# Refining a minibinder against a Cupriavidus FtsK gamma domain

The surface this minibinder covers has two neighbouring parts: a helical patch edged with charged side chains, and a pair of largely hydrophobic strands with their adjoining loops. It belongs to an FtsK gamma domain-containing protein from Cupriavidus.

Target sequence, possibly one domain of the protein: MHADRIPIADALYGKALELVHQHRAASVALLERHLGLGLDMAEALLQRMARETTAVRRVPSGLYLYTHGPIGEELAALHGFAQEVLAALASDSVDVADLRAAAGRYGLPVPRQAAPTRPPRRR

Starting binder, 79 residues: SPEAADRYLDALLFVGGQSGPIPPGDLDAAFDVLIDFERAARRDPELRPFLREMRRGRFRRDPELRRRFREWLRRELRR

Backbone model:
């Protein structure tokens, strides 16, 4: 009977991935609530997503992070960098070296400096 | 990728305010992310101070706390 229904597990995985994309959130609790899953099954689905897609990444502490697919990764990189700039503007200081490093982490082109820049120490 | 760490930080800031990858008004998804964070904090004591301040709504208003959390996430992603 269920041998014909091995795609049931794949159908559940497909629904879980759709929810993750819809909510833009890779969360065990999200899957538990929306799909009525136990903790172990919800976590197994997210671990599978982290192995099989670029949309989900797992950190060793057991947290999951939502990332976009290839086009979504570029949009997410731009949005993430913009949010980091906005956070820096909301603070008391802006660290140019930190923003250059953030641009590099997001894969964004950074214009070359003609001379070395030393961070200011003034307050 | 380091981009994933920054997107998770945005989701946590969404719980404390408006800005992040989770759509505005998707409060249930934001709380689901918080539940995941609470569960992870049982396994990692370094997360407990972050969770406490996030529940107090201070994460958005404290740049030092956000910097420390970003640093922790970057270390975790390298492991």
């Amino acid at each position: 009977m269920h041998a014909d229904r091995i795609p049931i597990a794949d159908a559940l995985y497909g629904k879980a991935l759709e929810l993750v994309h819809q909510h833009r959130a890779a969360s065990v609790a999200l899957l538990e609530r929306h799909l009525g899953l136990g903790l172990d099954m919800a976590e197994a689905l997210l671990q599978r997503m982290a192995r099989e897609t670029t949309a989900v990444r797992r950190v060793p502490s057991g947290l999951y992070l939502y990332t976009h697919g290839p086009i979504g990764e570029e949009l997410a990189a731009l949005h993430g960098f913009a949010q980091e700039v906005l956070a820096a503007l909301a603070s008391d200081s802006v660290d140019v070296a930190d923003l250059r490093a953030a641009a590099g982490r997001y894969g964004l082109p950074v214009p070359r400096q003609a001379a070395p820049t030393r961070p200011p120490r003034r307050r | 990728s380091p981009e994933a760490a920054d997107r998770y930080l945005d989701a946590l800031l969404f719980v404390g305010g408006q800005s992040g990858p989770i759509p505005p008004g998707d409060l249930d998804a934001a709380f689901d992310v918080l539940i995941d964070f609470e569960r992870a904090a049982r396994r990692d004591p370094e997360l407990r101070p972050f969770l406490r301040e996030m529940r107090r709504g201070r994460f958005r208003r404290d740049p030092e706390l956000r910097r420390r959390f970003r640093e922790w996430l970057r270390r975790e992603l390298r492991r």

All structures and outcomes here come from a structural model, so they are plausible predictions that no experiment has verified. Each design is made from, and compared with, the best sequence so far, called the parent.

## Design 1

With p.Glu3Asn + p.Arg79Tyr, predicted affinity is about unchanged, and the parent stays. Binder position 3, in helix 1, has no lasting target contact with either side chain. The binder's last residue merely trades a glancing contact with target Pro60 for one with target Arg57.

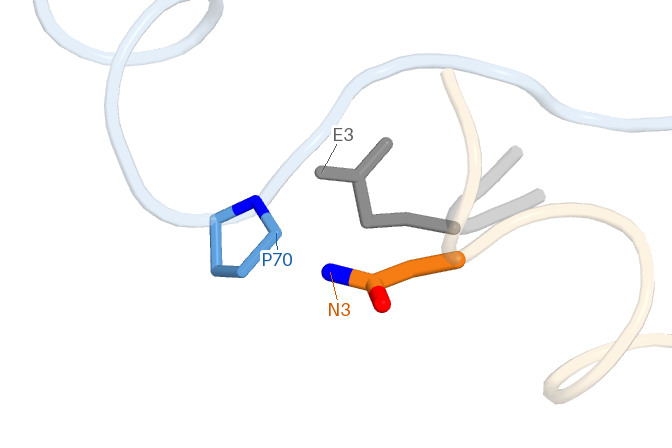
The p.Glu3Asn site near target Pro70, with the old binder laid onto the new pose, the old side chain gray, the new one orange and the target residue blue. Dashes in these pictures mark polar contacts in a single prediction; a bond that most other predictions lack is treated as absent in the text.

## Design 2

The mutation p.Trp72Phe makes the modelled interaction far weaker and is discarded. In binder helix 4, tryptophan rests against target Ser61 and Leu63, whereas the smaller phenylalanine holds neither. The binder shifts and its Ala40 also leaves target Leu63, suggesting that the larger ring helps seat this parent.

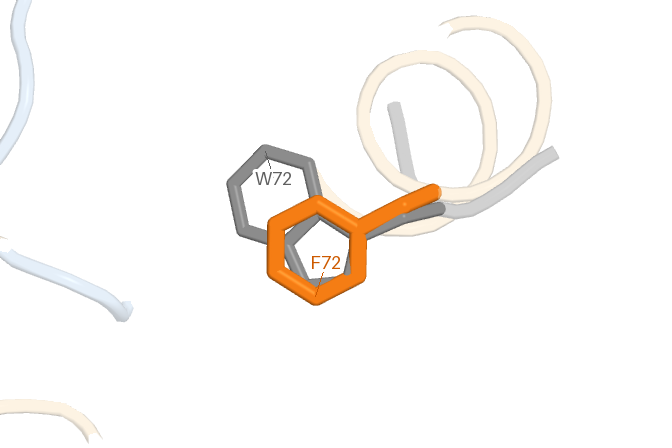
The p.Trp72Phe site, old binder laid onto the new pose, with no target residue close enough to draw.

## Design 3

The pair p.Arg7Thr + p.Glu76Ile underperforms in silico and is dropped. Threonine in binder helix 1 removes a positive charge near target Arg24, and isoleucine in helix 4 touches target Pro60 as well as Val59. Both sound helpful, but the pose moves and binder Leu77 loses target Val59. Neither mutation can be blamed alone.

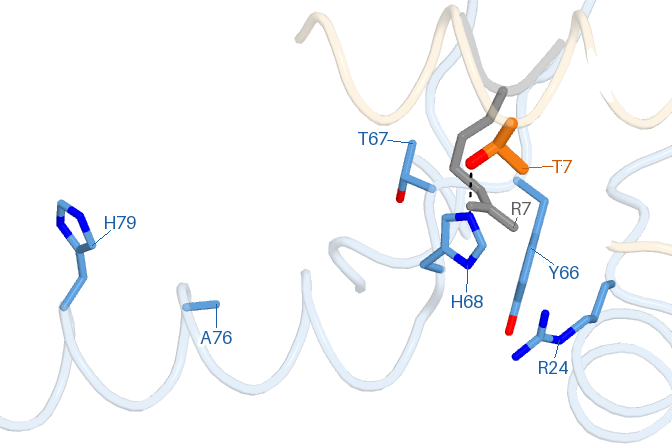
The p.Arg7Thr site with nearby target residues, including Arg24, Tyr66, Thr67 and His68.

## Design 4

On its own, p.Val33Leu performs about like the parent in silico and is not kept. Valine in binder helix 2 only grazes target Ala25 and Ser27, while the longer leucine settles against Ala25. That closer fit evidently is not enough by itself.

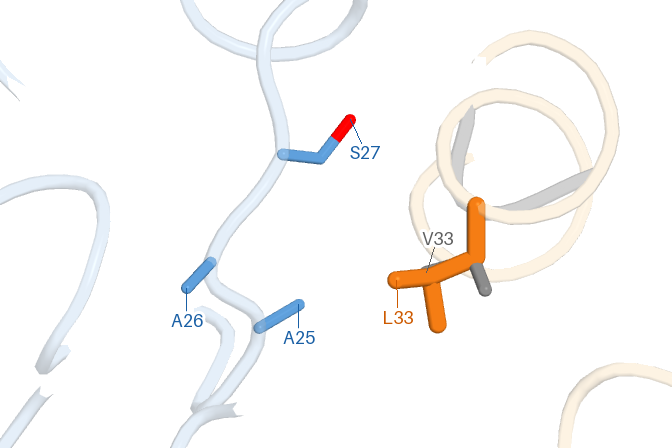
The p.Val33Leu site beside target Ala25, Ala26 and Ser27.

## Design 5

Predicted affinity falls sharply with p.Asp32Thr + p.Asp44Gly, so the parent stands. Binder Asp32, in helix 2, forms a salt bridge with target Arg33, lies against target Ala29 and Leu30, and hydrogen-bonds through its backbone to target Ser27. Binder Asp44, in a loop, only brushes target Ser61. The variant cannot be placed reliably. Losing the salt bridge is a plausible cause, though glycine may also loosen the loop.

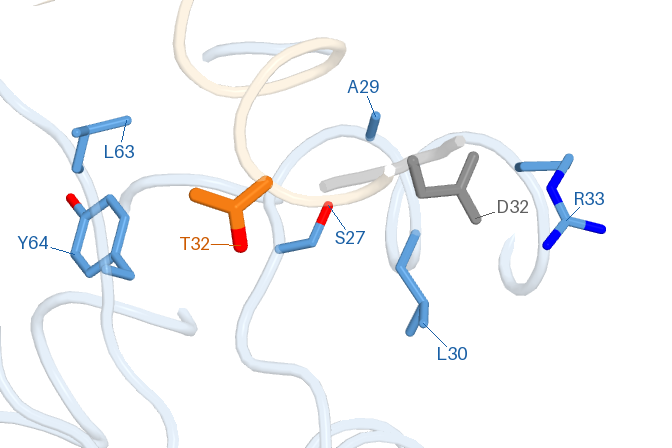
The p.Asp32Thr site on the parent's pose, with target residues including Ser27, Ala29, Leu30 and Arg33.

## Design 6

The mutation p.Arg39Phe greatly underperforms in silico and is set aside. Arginine in binder helix 2 pairs with the negative charge of target Glu32. Phenylalanine cannot do so, and no dependable binding arrangement emerges, suggesting that this spot calls for a positive side chain.

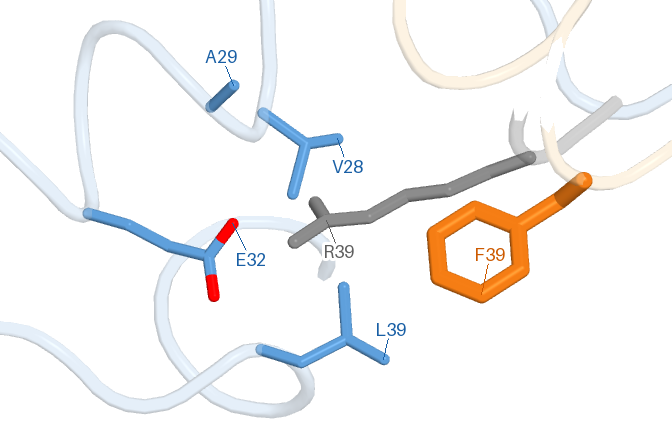
The p.Arg39Phe site on the parent's pose, with target Val28, Ala29, Glu32 and Leu39.

## Design 7

The modelled interaction gets weaker with p.Asp10Gln + p.Phe37Trp, and neither is retained. Binder position 10 has no stable contact before or after. In helix 2, tryptophan still meets target Leu63 as phenylalanine does, but the pose changes, separating binder Tyr8 from target Leu65 and binder Leu77 from target Val59. The bulkier ring may push the binder out of place.

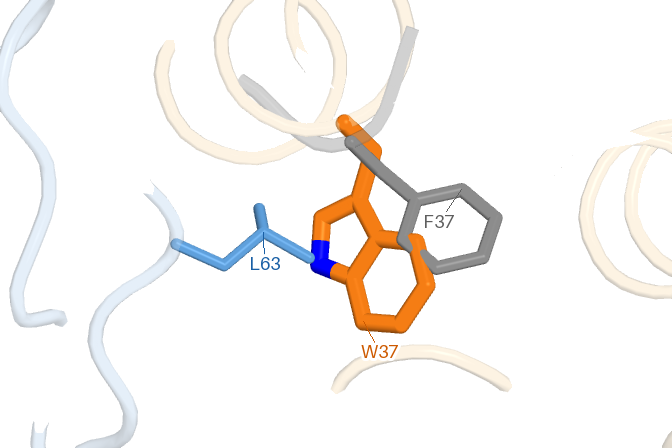
The p.Phe37Trp site beside target Leu63, with the old binder laid onto the new pose.

## Design 8

Combining p.Asp28Asn + p.Phe37Asn lowers predicted affinity steeply, leaving the parent in place. These helix 2 mutations remove the charge that pairs with target Arg33 and the ring that covers target Leu63. The binder's placement becomes uncertain, and either loss could be responsible.

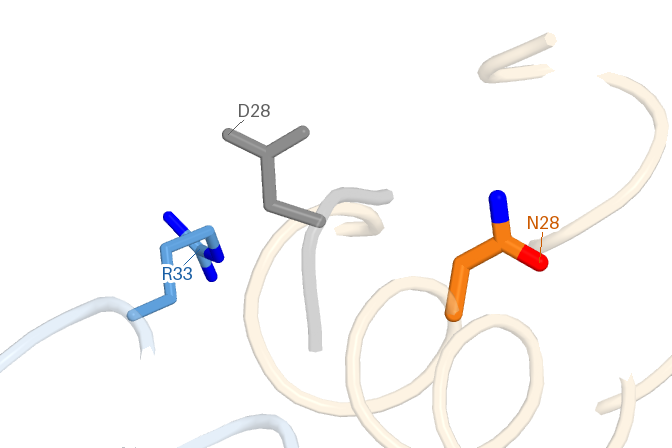
The p.Asp28Asn site on the parent's pose, next to target Arg33.

## Design 9

After p.Pro2Glu, predicted affinity holds roughly level, and the parent remains. Neither side chain at the binder's N-terminal loop engages the target. The hydrogen bond from binder Arg43 to the backbone of target Ser61 disappears, as in designs 1 and 4, so it appears dispensable.

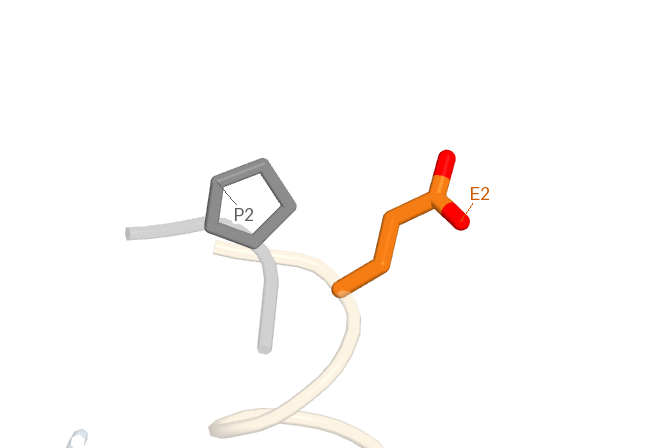
The p.Pro2Glu site, old binder laid onto the new pose, with no target residue in drawing range.

## Design 10

The pair p.Val15Ala + p.Val33Leu outperforms the parent in silico and replaces it. Binder Leu33 again fits against target Ala25, while position 15 in helix 1 has no steady contact either way. Elsewhere, binder Arg7 gains hydrogen bonds to the backbone of target Tyr66 and His68, and binder Leu47 reaches target Leu63, although binder Asp28 stops leaning on target Arg33.

Since p.Val33Leu alone is neutral, the gain seems to need Ala15, by itself or with Leu33. The smaller side chain may let the helices settle differently.

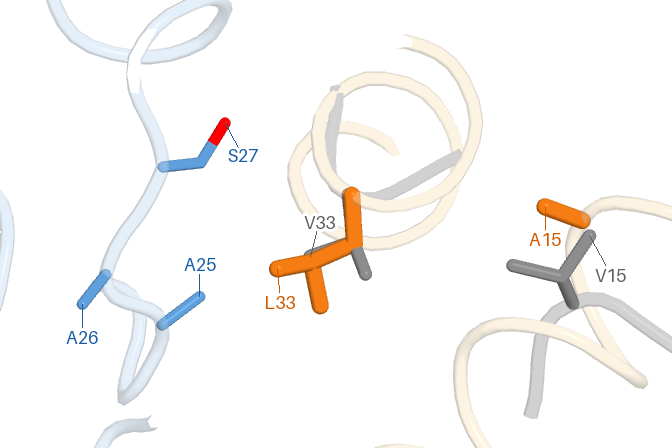
The p.Val33Leu and p.Val15Ala sites, with target Ala25, Ala26 and Ser27.

## Design 11

With p.Ala4Pro + p.Tyr8Arg, the modelled interaction gets much weaker, and both are rejected. In the parent's helix 1, Ala4 touches target Thr67 and Tyr8 lies across target Leu63 and Leu65. The variant has no trustworthy pose. Proline may disturb the helix, and arginine brings charge to a hydrophobic patch, but their effects cannot be separated.

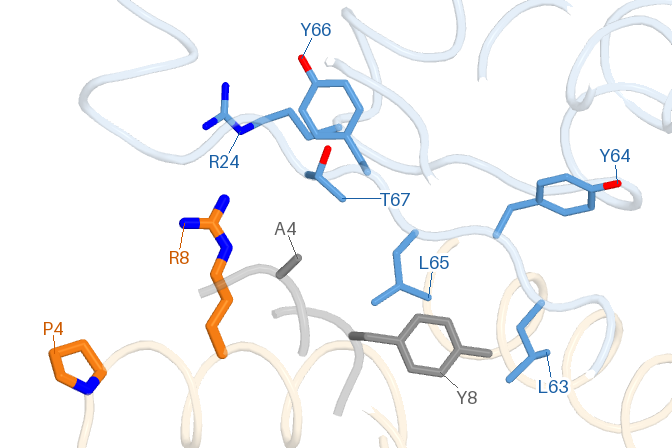
The p.Tyr8Arg and p.Ala4Pro sites on the parent's pose, with target residues including Leu63, Leu65 and Thr67.

## Design 12

Tried on the current parent, p.Trp72Phe raises predicted affinity and is carried forward. Here binder Trp72 rests only on target Ser61, which phenylalanine just skims. Binder Glu76 gains hydrogen bonds to that serine's side chain and backbone, while binder Leu73 leaves target Leu65.

The same mutation is very costly in design 2, where tryptophan also contacts target Leu63. With binder Leu47 now touching that leucine, the large ring may be expendable, and shrinking it may give binder Glu76 access to the serine.

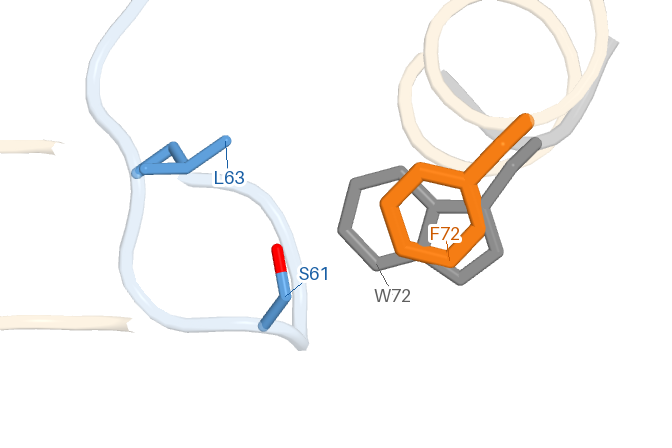
The p.Trp72Phe site with target Ser61 and Leu63.

## Design 13

The combination p.Asp44Pro + p.Arg79Asn underperforms by a wide margin in silico and is not adopted. In this parent, loop residues Asp44 and Arg79 contact target Ser61 and Pro60, respectively. The variant cannot be positioned with confidence. Proline may strain the binder's loop, but the contacts do not establish a cause.

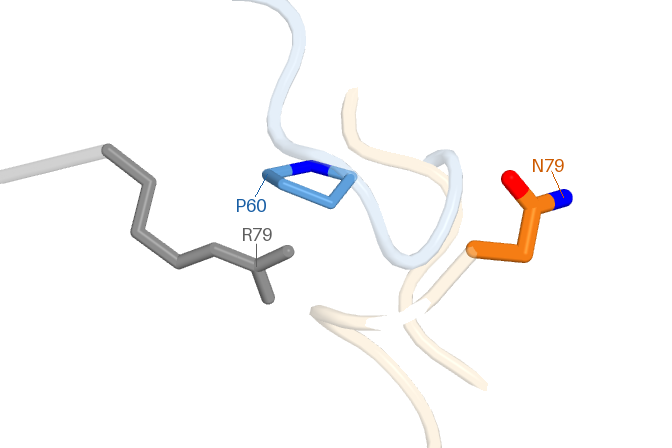
The p.Arg79Asn site on the parent's pose, beside target Pro60.

## Design 14

The mutation p.Arg79Gln leaves the modelled interaction about as strong, so the parent is kept. Glutamine preserves the contact with target Pro60 and adds a hydrogen bond from its backbone to target Arg57. A positive side chain therefore seems unnecessary at the binder's last position.

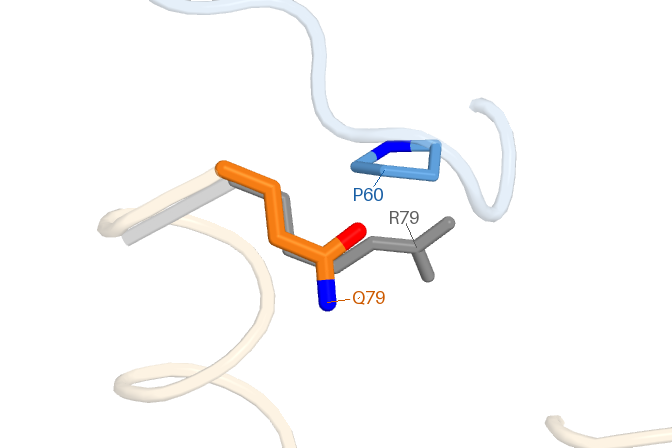
The p.Arg79Gln site beside target Pro60.

## Design 15

Predicted affinity falls a long way with p.Asp36Glu, which is discarded. Binder Asp36, in helix 2, nestles against target Ser27 and Val28, hydrogen-bonding to the serine and to the backbone of target Val28 and Ala29. Such backbone groups at the start of a helix suit a carboxylate. Glutamate keeps the charge yet yields no reliable pose, probably because its extra carbon spoils the geometry.

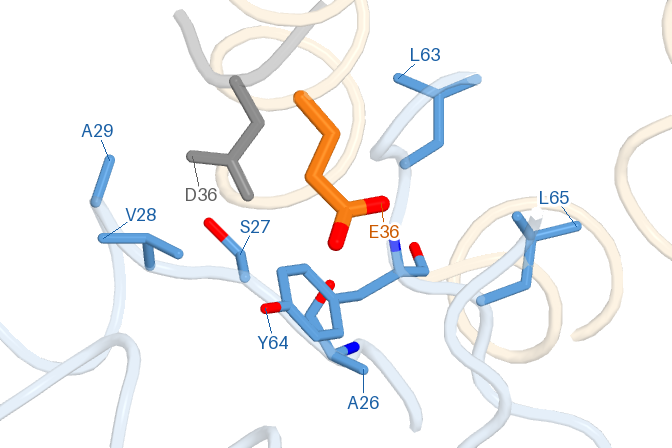
The p.Asp36Glu site on the parent's pose, with target residues including Ser27, Val28 and Ala29.

## Design 16

Together, p.Leu73Glu + p.Glu76Arg weaken the modelled interaction greatly, and the parent stands. In binder helix 4, position 73 loses its faint contact with target Leu63. Binder position 76 leaves target Val59, Pro60 and Ser61 for a salt bridge with target Glu32, close to the like charge of target Arg33. In the shifted pose, binder Ala4 and Arg7 also lose target Thr67 and Tyr66, respectively. The new salt bridge apparently cannot repay these losses.

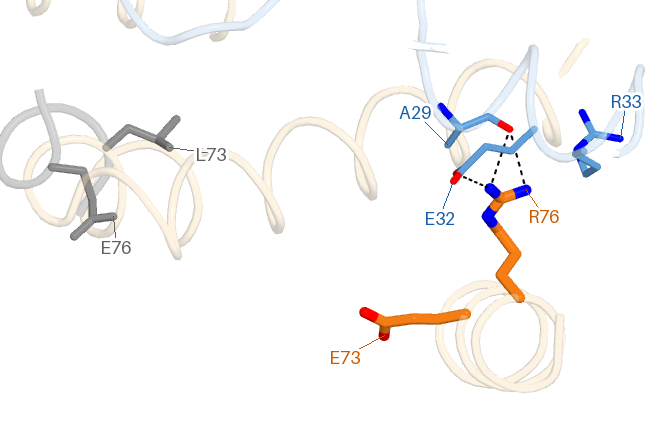
The p.Glu76Arg and p.Leu73Glu sites, old binder laid onto the new pose, with target Ala29, Glu32 and Arg33.

## Design 17

The charge reversal p.Glu71Arg makes little difference to predicted affinity and is not kept. Neither residue at this helix 4 position holds a target contact, which probably explains the tolerance. A new contact between binder Glu3 and target Pro70 brings no evident benefit.

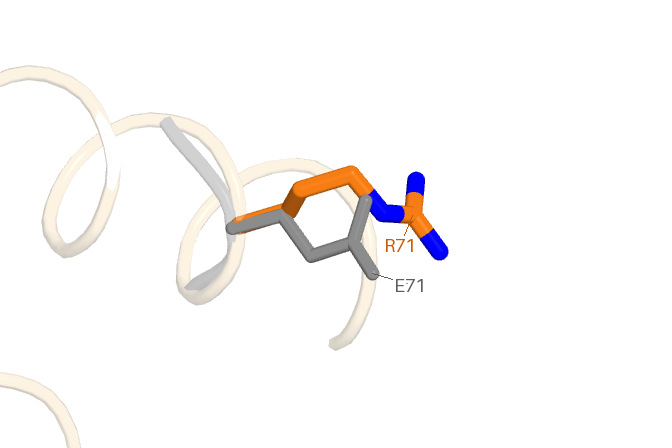
The p.Glu71Arg site, with no target residue near enough to draw.

## The best design and what the target favors

Design 12 is the best overall. It carries p.Val15Ala + p.Val33Leu + p.Trp72Phe and far outperforms the starting binder in silico.

Final sequence: SPEAADRYLDALLFAGGQSGPIPPGDLDAAFDLLIDFERAARRDPELRPFLREMRRGRFRRDPELRRRFREFLRRELRR

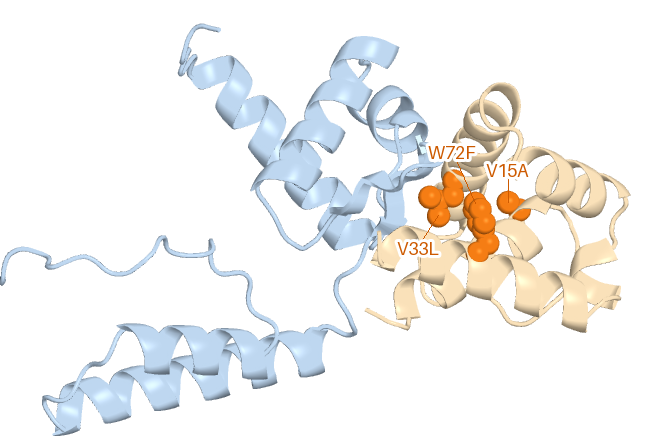
The final complex, with the target pale blue, the binder pale orange and side chains that differ from the start as orange spheres.

On the target's helical patch, the predictions favor precisely placed charges from binder helix 2: a short carboxylate, Asp36, at target Ser27 to Ala29, and a positive Arg39 opposite target Glu32. Binder Asp32 opposite target Arg33 probably matters too, though it is only changed in a pair.

On the target's strands, they favor hydrophobic cover, with binder Tyr8, Phe37, Leu47 and Leu77 over target Val59, Leu63 and Leu65. Around the edge, binder Arg7 and Glu76 supply hydrogen bonds. Phenylalanine is preferred at binder position 72 only in the background containing Ala15 and Leu33.

The predictions argue against lengthening binder Asp36 or making Arg39 aromatic. Less directly, paired mutations caution against charge at binder position 8, a small polar or bulkier residue at 37, and replacing Glu76. Binder positions 2, 3, 71 and 79 accept some substitutions, but without predicted gain.